# Redesigning a Minibinder for a TIGR02757 Family Protein, Step by Step

The target is a TIGR02757 family protein from Prevotellaceae.

Target sequence: MDNAIRQLLIGYAGRFETPSFIINDPSWFMHQVDGRNNQEIMAFIASCLSYGSRKQFMPKIQSLLRASKGEPFEWVRSGAFENDVPDRPECFYRLYSCHAMNQFLRALRGLIMAFGSLGEFAACKSLSLDGRRGNAINVLNALADWFYDSGLQGIVPKPHTSLCKRPCMFMRWMARDSSPVDLGLWADYVDKASLFVPLDTHVARTARQLGLLHSMSATWKTVESLTREMAEVFPGDPARGDYALYGADLPENY

Starting binder sequence: MTQEEVRAVFARFPEVFAGFDESDLDLIEEVVLYKASYGKPLTDEEIIEGARQARKNYGLDSDSDD

Structure prediction before any mutation:
Amino acid sequence: MDNAIRQLLIGYAGRFETPSFIINDPSWFMHQVDGRNNQEIMAFIASCLSYGSRKQFMPKIQSLLRASKGEPFEWVRSGAFENDVPDRPECFYRLYSCHAMNQFLRALRGLIMAFGSLGEFAACKSLSLDGRRGNAINVLNALADWFYDSGLQGIVPKPHTSLCKRPCMFMRWMARDSSPVDLGLWADYVDKASLFVPLDTHVARTARQLGLLHSMSATWKTVESLTREMAEVFPGDPARGDYALYGADLPENY
Amino acid sequence: MTQEEVRAVFARFPEVFAGFDESDLDLIEEVVLYKASYGKPLTDEEIIEGARQARKNYGLDSDSDD
Repeated sequence: MDNAIRQLLIGYAGRFETPSFIINDPSWFMHQVDGRNNQEIMAFIASCLSYGSRKQFMPKIQSLLRASKGEPFEWVRSGAFENDVPDRPECFYRLYSCHAMNQFLRALRGLIMAFGSLGEFAACKSLSLDGRRGNAINVLNALADWFYDSGLQGIVPKPHTSLCKRPCMFMRWMARDSSPVDLGLWADYVDKASLFVPLDTHVARTARQLGLLHSMSATWKTVESLTREMAEVFPGDPARGDYALYGADLPENY
Repeated sequence: MTQEEVRAVFARFPEVFAGFDESDLDLIEEVVLYKASYGKPLTDEEIIEGARQARKNYGLDSDSDD
């Protein structure tokens, strides 16, 4: 990578990885609740709804935070969500029906009942057999498998079969300690060096403009290649590159 | 099954996919690839049927058709 591009990316990361960045970002919601269990559940729900425009999905996530009365862990674990997201055919958010969202929350409740918390699930599924922190890919695959085995047909994508942007973004929030904005609740289980850059149209546009991405189509191999490039800029912390690449493509009115 | 194969289906049946923005199309593609990863590749007909159901649930066609 050209040294000028490397220095530009370092500058972008320092500029955009800040508390002011997340005010209009779905990562804001995990900061609105207290306690590890609440933060994990709120972050996961927020990440899953984060498709389309922020003006559209931010109010939907807010409505779920409000429905939970700031206690999303108990809201899911107790089944209280049944009153707020009933099993109905109506649209909840774009391609997500109330039925799909209800089934997602029931599957999430099942995960909590089986493992105690989303964090305990991640710890179990990281598969660190030698006592070292595990790879993010193991947790990503385990999440996708859990919801698939629960009968869902989407919402939680699987790596290698899609760009997997939303789960990769969630893992960035959960695995990166020493960040002013990422919580790093899973830093003991998941090695942040194993994270993937969440690849969306903003990230791809910046990457192409900088000559880091040459293909007009993006696959999981693209995610892996871009993540390797970011690991050269941010050794041991490739997902920090998401702040650089994504932040550089945001409108000036942020 | 590949992203290119799914996008080719979208291109072959533009009326089925009309009204979806790029975020919707990305999500539909994601669901197709997800289903294929746990089984066998989806046929054009399965992809189209899924998209037609998504249009109905989302309300893109709800009252416009006679």

Every structure and binding outcome below is a computer prediction, and none has been measured in the lab.

## 1. Ser23Thr

Relative to the parent sequence, here the starting design, Ser23Thr seems to strongly disfavor complex formation with the target, according to the prediction. Only swaps predicted to improve on the parent are carried forward, so this one is dropped. Binder residue 23 sits in helix 2, where serine just grazes the target's Tyr51 and Gly52. Threonine packs against Tyr51, while the binder's Tyr58 loses its hydrogen bond to the target's Arg94. The extra bulk may fit poorly here, though the contacts don't settle it.

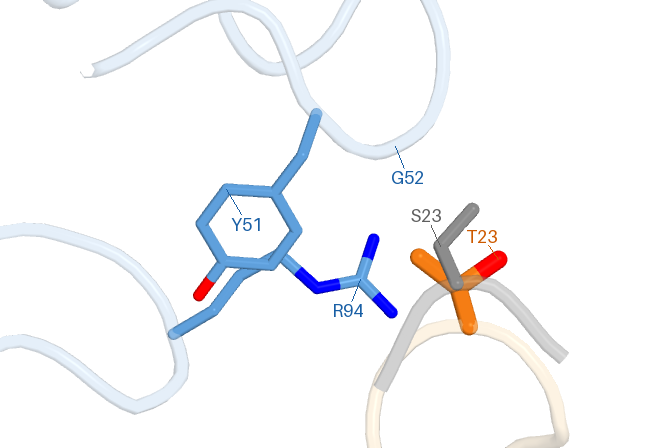
Close-up of Ser23Thr, with the old side chain in gray, the new one in orange, and the target's Tyr51, Gly52 and Arg94 in blue. The close-ups each come from a single predicted structure, whose polar contacts are dashed; the description keeps to bonds found in a majority of the models.

## 2. Asp24Asn/Leu27Asp/Glu30Arg/Leu33Asp

Checked in silico, Asp24Asn/Leu27Asp/Glu30Arg/Leu33Asp looks like a severe binder downgrade. All four positions lie in helix 2. In the parent sequence, Asp24 and Glu30 form salt bridges with the target's Arg94 and Arg166, Leu27 packs on Tyr51, Leu95 and Tyr96, and Leu33 packs on Thr161. The model finds no reliable placement for the replacements. Charge is a likely problem, since Glu30Arg sets positive against positive at Arg166, but the four effects can't be separated.

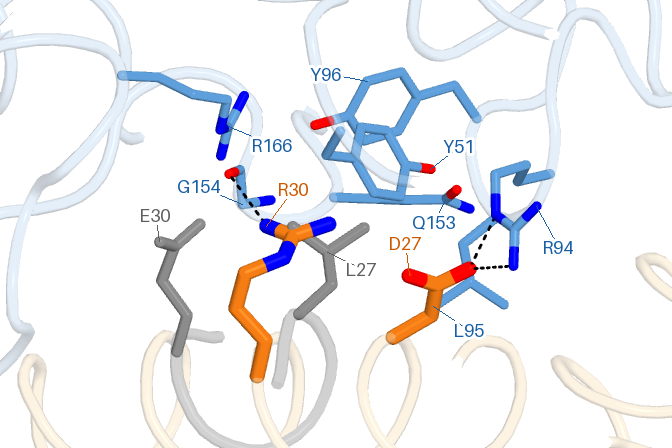
Close-up of Glu30Arg and Leu27Asp, with the target's Tyr51, Arg94, Leu95, Tyr96, Gln153, Gly154 and Arg166.

## 3. Asp21His

With Asp21His, the binder is predicted to hold the target far less firmly. Residue 21 is in the loop just before helix 2, and its aspartate forms a salt bridge with the target's Arg94. Histidine only brushes that arginine, and the binder's Tyr38 also stops packing on the target's Asp145. A plausible reason is that histidine brings no negative charge and can even carry a positive one, which is unwelcome beside arginine.

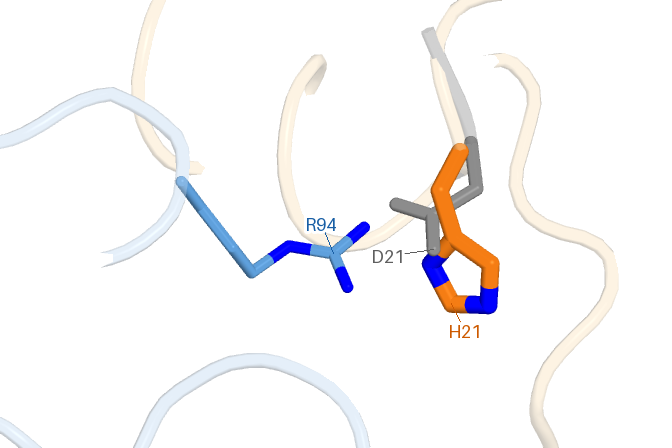
Close-up of Asp21His beside the target's Arg94.

## 4. Asp24Gln

Against the target, the Asp24Gln variant is predicted to perform far worse than the parent sequence. This is a single swap at a helix 2 position already changed in step 2. Asp24 pairs with the target's Arg94 and packs on Leu95; glutamine has no dependable pose in the model. Glutamine is polar but uncharged, so the lost negative charge is the likely culprit.

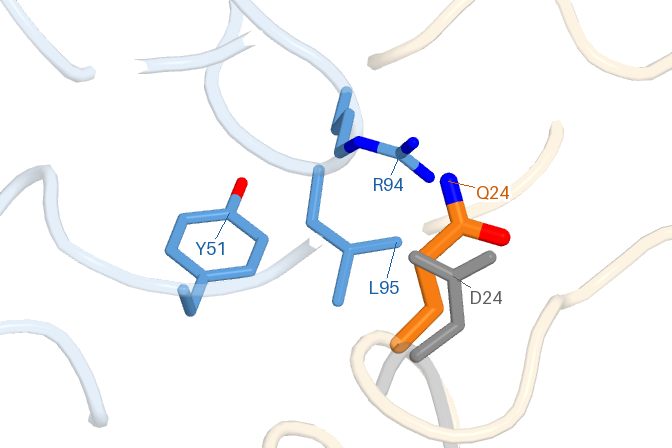
Close-up of Asp24Gln, with the target's Tyr51, Arg94 and Leu95.

## 5. Asn57Ile

Relative to the parent sequence, Asn57Ile seems to favor complex formation with the target, by prediction, and it is carried forward. Residue 57 is in helix 3. Asparagine hardly meets the target's Cys91, whereas isoleucine packs on both Cys91 and Ser97. The binder's neighboring Tyr58 loses its hydrogen bond to Arg94, evidently a tolerable cost in the model. A greasy side chain probably suits the surface around Cys91 better than a polar amide does.

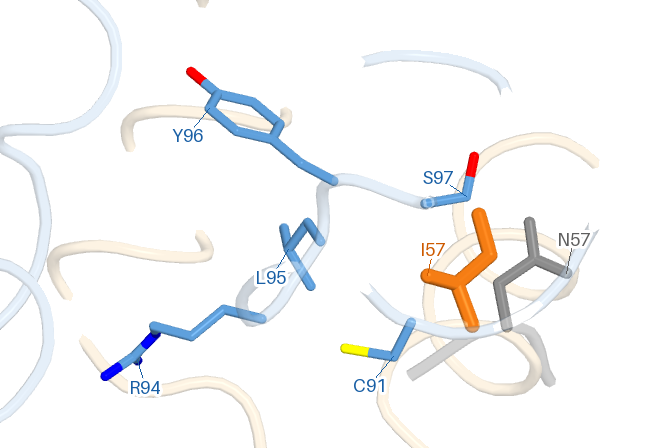
Close-up of Asn57Ile, with the target's Cys91, Arg94, Leu95, Tyr96 and Ser97.

## 6. Ser23Ala/Leu27Val/Tyr34Asn/Asp63Ala

Checked in silico, Ser23Ala/Leu27Val/Tyr34Asn/Asp63Ala looks like a binder upgrade, and all four swaps join the parent sequence. The first three are in helix 2; residue 63 is in a loop and has no steady target contact before or after. Ala23 still only skims Tyr51 and Gly52, and Val27 keeps its packing on Tyr51 and Leu95 but loses Tyr96. Tyr34 gives up packing on Tyr148 and Gln153, plus hydrogen bonds to the target's backbone, for light contacts by asparagine. On paper the interface shrinks, so the contacts don't explain the gain, and no single swap can claim it.

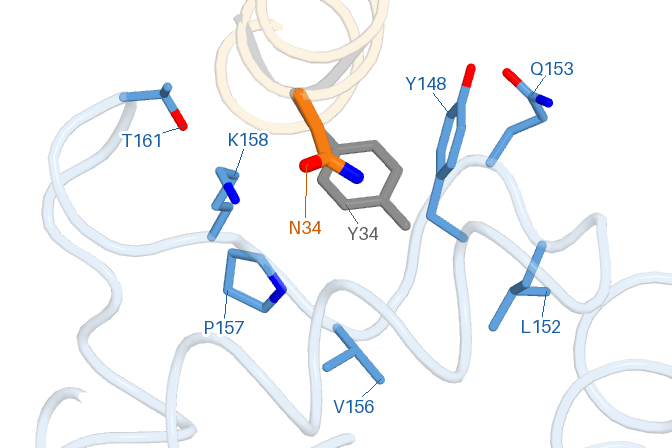
Close-up of Tyr34Asn, with the target's Tyr148, Leu152, Gln153, Val156, Pro157, Lys158 and Thr161.

## 7. Asp21Gly/Glu30Gln/Tyr38Trp/Tyr58Phe

With Asp21Gly/Glu30Gln/Tyr38Trp/Tyr58Phe, the binder is predicted to hold the target far less firmly. Gly21 loses the salt bridge to the target's Arg94. Gln30 swaps its salt bridge with Arg166 for a hydrogen bond and adds others to the backbone of Gln153 and Gly154. In helix 2, Trp38 still packs on Tyr148 and Lys158 but drops the hydrogen bonds to Asp145. In helix 3, Phe58 packs on Arg94 and Leu95 just as tyrosine did. Losing two negative charges near arginines may weigh most, though the set doesn't isolate it.

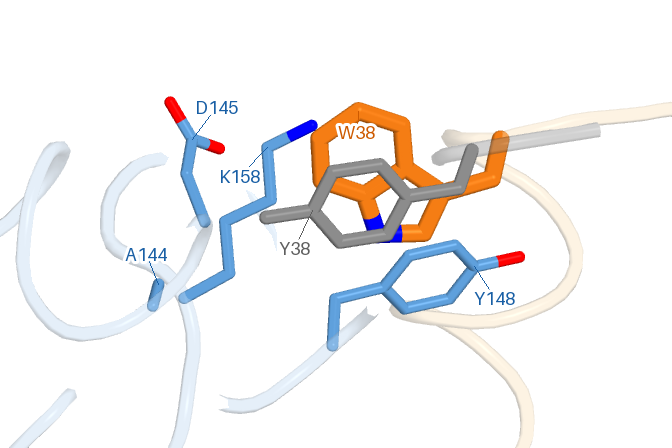
Close-up of Tyr38Trp, with the target's Ala144, Asp145, Tyr148 and Lys158.

## 8. Asp24Gln/Val27Leu/Lys35Arg/Thr43Ser

Against the target, the Asp24Gln/Val27Leu/Lys35Arg/Thr43Ser variant is predicted to perform far worse than the parent sequence. Leu27 regains packing on the target's Tyr96, Arg35 adds a hydrogen bond to Gln153, and the binder's Asn34 gains hydrogen bonds to the target's backbone. Residue 43, in a loop, has no steady contact either way. Gln24 packs on Arg94 and Leu95 but has no salt bridge. Since Asp24Gln also fell far short alone in step 4, the missing charge is the leading suspect.

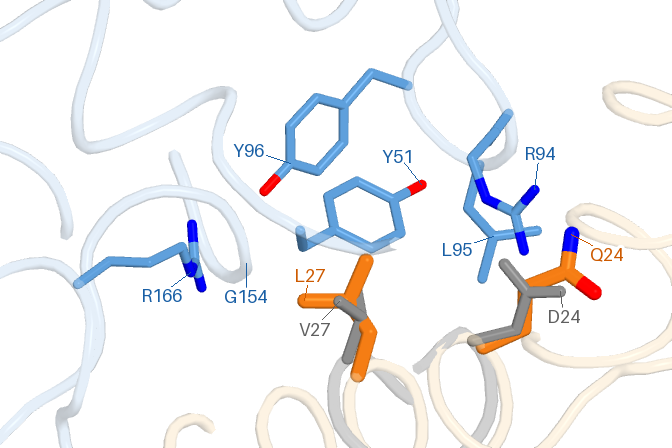
Close-up of Val27Leu and Asp24Gln, with the target's Tyr51, Arg94, Leu95, Tyr96, Gly154 and Arg166.

## 9. Ala54Ser

Relative to the parent sequence, Ala54Ser seems to leave complex formation with the target about unaffected, as modelled. Residue 54 is in helix 3, at the fringe of the interface, and both alanine and serine make only slight contact with the target's Leu95. One small side chain replaces another, so little is expected to change.

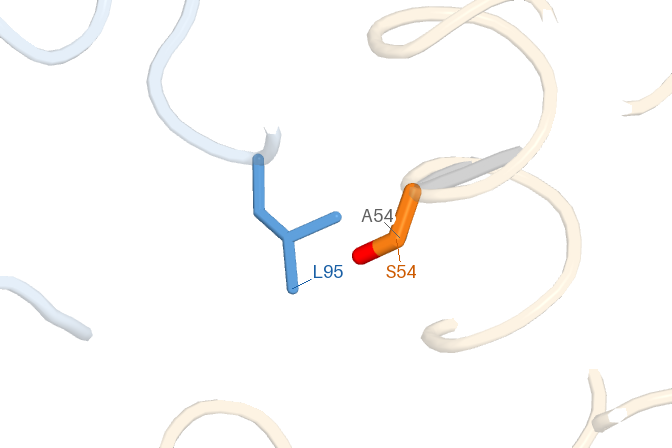
Close-up of Ala54Ser near the target's Leu95.

## 10. Gln3Trp

Checked in silico, Gln3Trp looks like a binder downgrade. Residue 3 is in helix 1, where the glutamine side chain hydrogen-bonds to the backbone of the target's Ala218. Tryptophan packs on Ala218 instead, and elsewhere the binder's Glu30 gains packing on Ser162. The larger surface doesn't seem to repay the lost hydrogen bond.

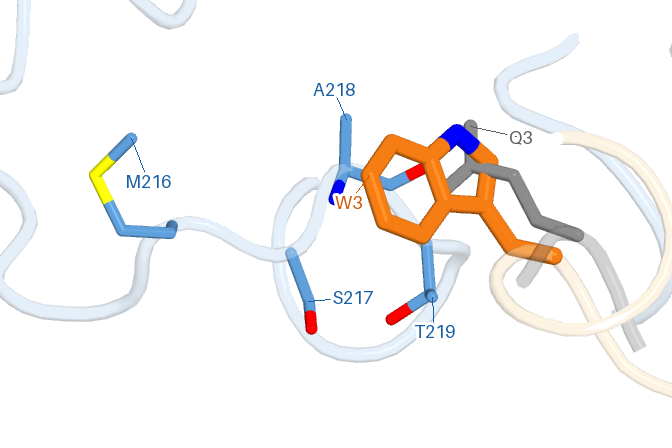
Close-up of Gln3Trp, with the target's Met216, Ser217, Ala218 and Thr219.

## 11. Val31Thr

With Val31Thr, the binder is predicted to hold the target about as firmly as before. Residue 31, in helix 2, touches the target's Gln153 and Gly154 only lightly, and threonine does the same. The binder's Asn34 picks up a hydrogen bond to the backbone of Val156, without visible benefit. Valine and threonine are similar in size, which fits the flat result.

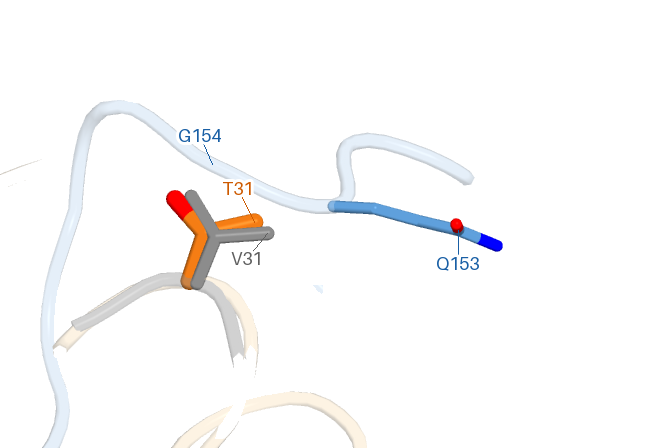
Close-up of Val31Thr, with the target's Gln153 and Gly154.

## 12. Asp21Ala/Leu33Val/Lys35Arg/Ile57Val

Against the target, the Asp21Ala/Leu33Val/Lys35Arg/Ile57Val variant is predicted to perform about on par with the parent sequence. Ala21 loses the salt bridge with the target's Arg94, yet the total holds. Val33 still packs on Thr161, Arg35 adds a hydrogen bond to Gln153, and Val57 keeps Cys91 and Ser97 but not Leu95, which the binder's Ala54 now packs against. Gains and losses may cancel; the set can't show which matter.

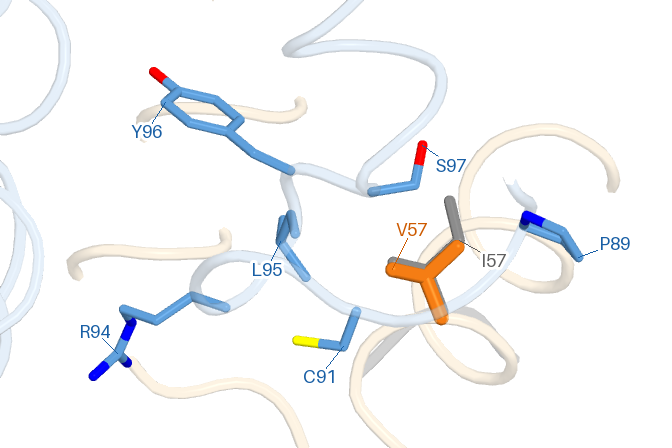
Close-up of Ile57Val, with the target's Pro89, Cys91, Arg94, Leu95, Tyr96 and Ser97.

## 13. Gln3Met/Asp24Ser/Asn34His/Lys35Asp

Relative to the parent sequence, Gln3Met/Asp24Ser/Asn34His/Lys35Asp seems to strongly disfavor complex formation with the target, by prediction. Met3 trades its hydrogen bond to the backbone of Ala218 for packing on Leu163 and Ala218. Ser24 still hydrogen-bonds to Arg94 and packs on Leu95, but the salt bridge is gone. His34 packs on Tyr148, and Asp35 hydrogen-bonds to Gln153. The lost charge at position 24 is again a reasonable suspect, though not an isolated one.

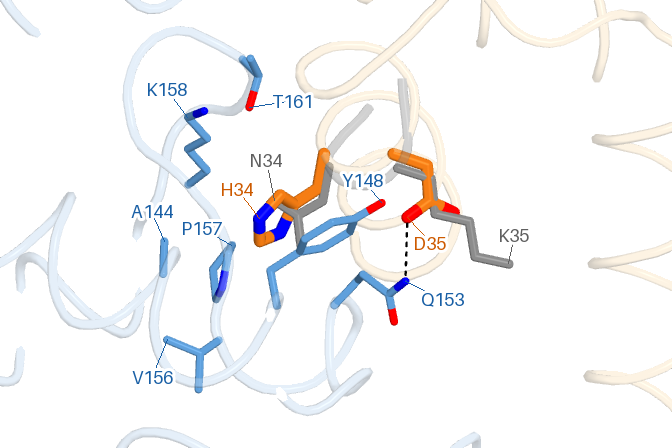
Close-up of Asn34His and Lys35Asp, with the target's Ala144, Tyr148, Gln153, Val156, Pro157, Lys158 and Thr161.

## 14. Ala23Ser/Ile28Val/Ser37Thr/Tyr38Arg

Checked in silico, Ala23Ser/Ile28Val/Ser37Thr/Tyr38Arg looks like a wash. All four are in helix 2. Ser23 packs on the target's Tyr51 and hydrogen-bonds to the backbone of Gly52, Val28 loosens its grip on Leu95, and Thr37 adds Thr161 to its packing on Lys158. Arg38 replaces tyrosine's hydrogen bonds to Asp145 with a salt bridge, but sits close to the like-charged Lys158. That attraction and repulsion may partly offset each other.

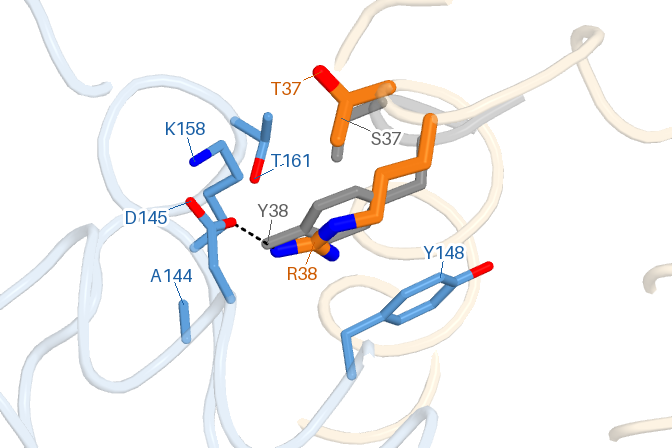
Close-up of Tyr38Arg and Ser37Thr, with the target's Ala144, Asp145, Tyr148, Lys158 and Thr161.

## 15. Phe13His

With Phe13His, the binder is predicted to hold the target about as firmly as before. Residue 13 lies in a loop away from the interface, with no steady target contact in either form. Small shifts appear elsewhere: the binder's Leu33 packs on Ser162, and Asn34 hydrogen-bonds to the backbone of Lys158. Distance from the target is the simplest explanation.

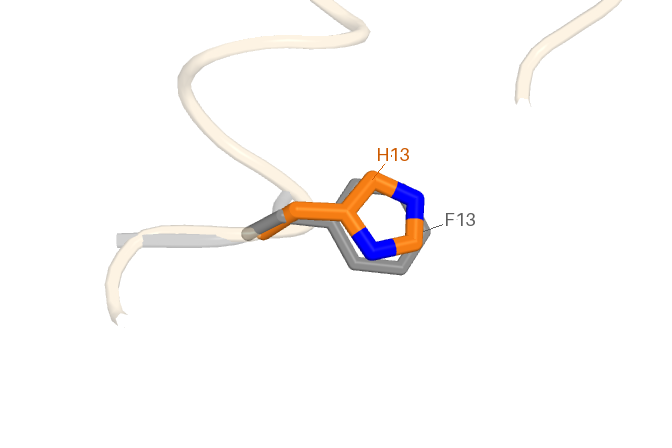
Close-up of Phe13His, with no target residue near enough to be drawn.

## 16. Glu45Ala

Against the target, the Glu45Ala variant is predicted to perform about on par with the parent sequence. Residue 45 is in helix 3 but has no steady contact with the target, as glutamate or as alanine. Removing a charge this far from the interface probably costs little.

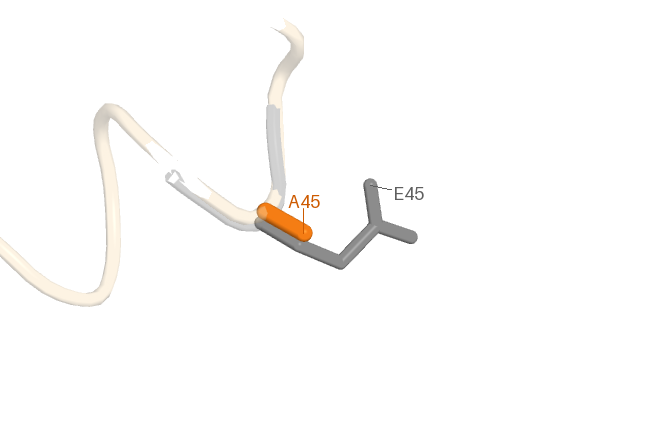
Close-up of Glu45Ala, with no target residue near enough to be drawn.

## 17. Asp24Tyr/Val27Leu/Glu30Asp/Tyr38Ser

Relative to the parent sequence, Asp24Tyr/Val27Leu/Glu30Asp/Tyr38Ser seems to strongly disfavor complex formation with the target, as modelled. The parent's salt bridges to Arg94 and Arg166, its packing on Tyr51 and Leu95, and Tyr38's hydrogen bonds to Asp145 all lose a dependable pose. Tyr24 has no charge to offer Arg94, and Ser38 is far smaller than tyrosine; either could contribute, but the set doesn't separate them.

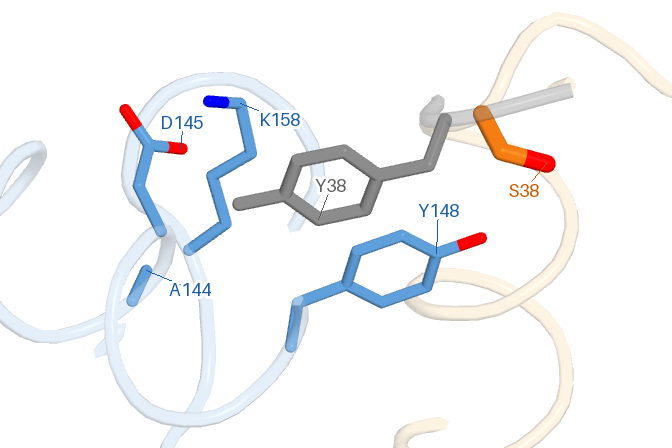
Close-up of Tyr38Ser, laid onto the earlier design's pose, with the target's Ala144, Asp145, Tyr148 and Lys158.

## 18. Ala23Asp/Asp24Leu/Tyr38Gln/Tyr58His

Checked in silico, Ala23Asp/Asp24Leu/Tyr38Gln/Tyr58His looks like a severe binder downgrade. Once more the new side chains have no reliable placement. At stake are Asp24's salt bridge with the target's Arg94, Tyr38's contacts with Asp145, Tyr148 and Lys158, and Tyr58's packing on Arg94 and Leu95. Leucine can't replace the charge at position 24, a likely part of the loss.

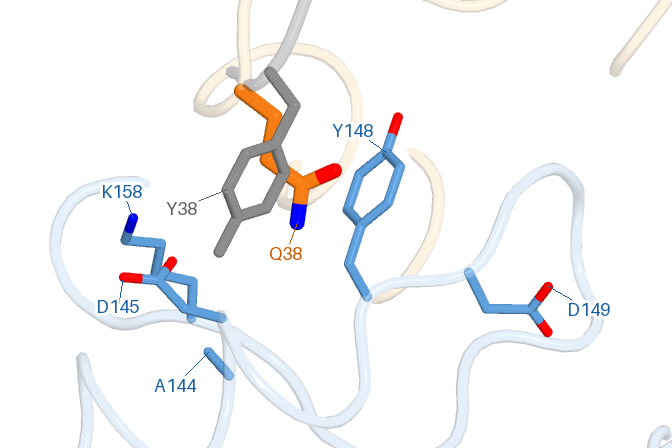
Close-up of Tyr38Gln, with the target's Ala144, Asp145, Tyr148, Asp149 and Lys158.

## The final design

The overall best is the sequence from step 6, which carries Asn57Ile, Ser23Ala, Leu27Val, Tyr34Asn and Asp63Ala. It is predicted to bind far better than the starting design.

Final binder sequence: MTQEEVRAVFARFPEVFAGFDEADLDVIEEVVLNKASYGKPLTDEEIIEGARQARKIYGLDSASDD

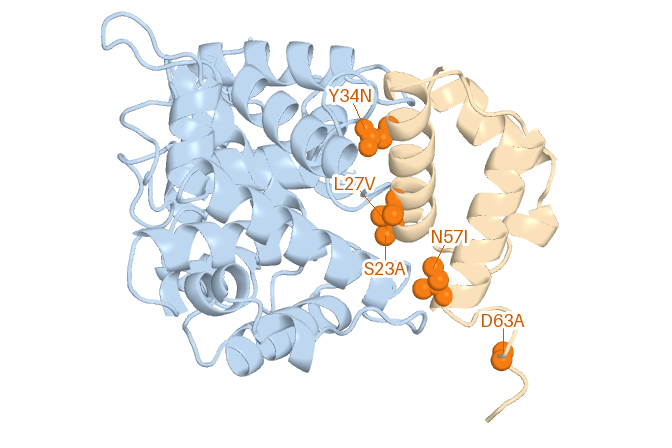
The whole final complex, with the target in pale blue, the binder in pale orange, and the side chains that differ from the start as orange spheres.

## What this target wants from a binder

The predictions favor a negative charge facing the target's Arg94. Aspartate at position 24 is the clearest case: every variant that replaces it falls far behind, including the lone glutamine swap. Position 21 is less certain, since histidine alone does badly but alanine passes within a mixed set. Glutamate at 30, facing Arg166, is worth keeping, though its replacements were only tried in company.

Around Cys91, Leu95 and Tyr51, the predictions favor greasy side chains. Isoleucine at 57 is the one improvement a single swap isolates, and valine there is tolerated in a mixed set. Valine at 27 belongs to a winning group, without proof that it helps by itself. At 23, small residues look safest.

Tyrosine at 38 suits Asp145, Tyr148 and Lys158; arginine may substitute, while tryptophan, serine and glutamine appear only in losing groups. At position 3, glutamine's hydrogen bond to the target's backbone is favored over tryptophan's bulk. Positions 13, 31, 45 and 54 tolerate the single swaps tried, so they offer freedom rather than grip.

Above all, avoid trading away the acid at 24, and don't judge a design by counting contacts: step 6 loses several and is still predicted to improve.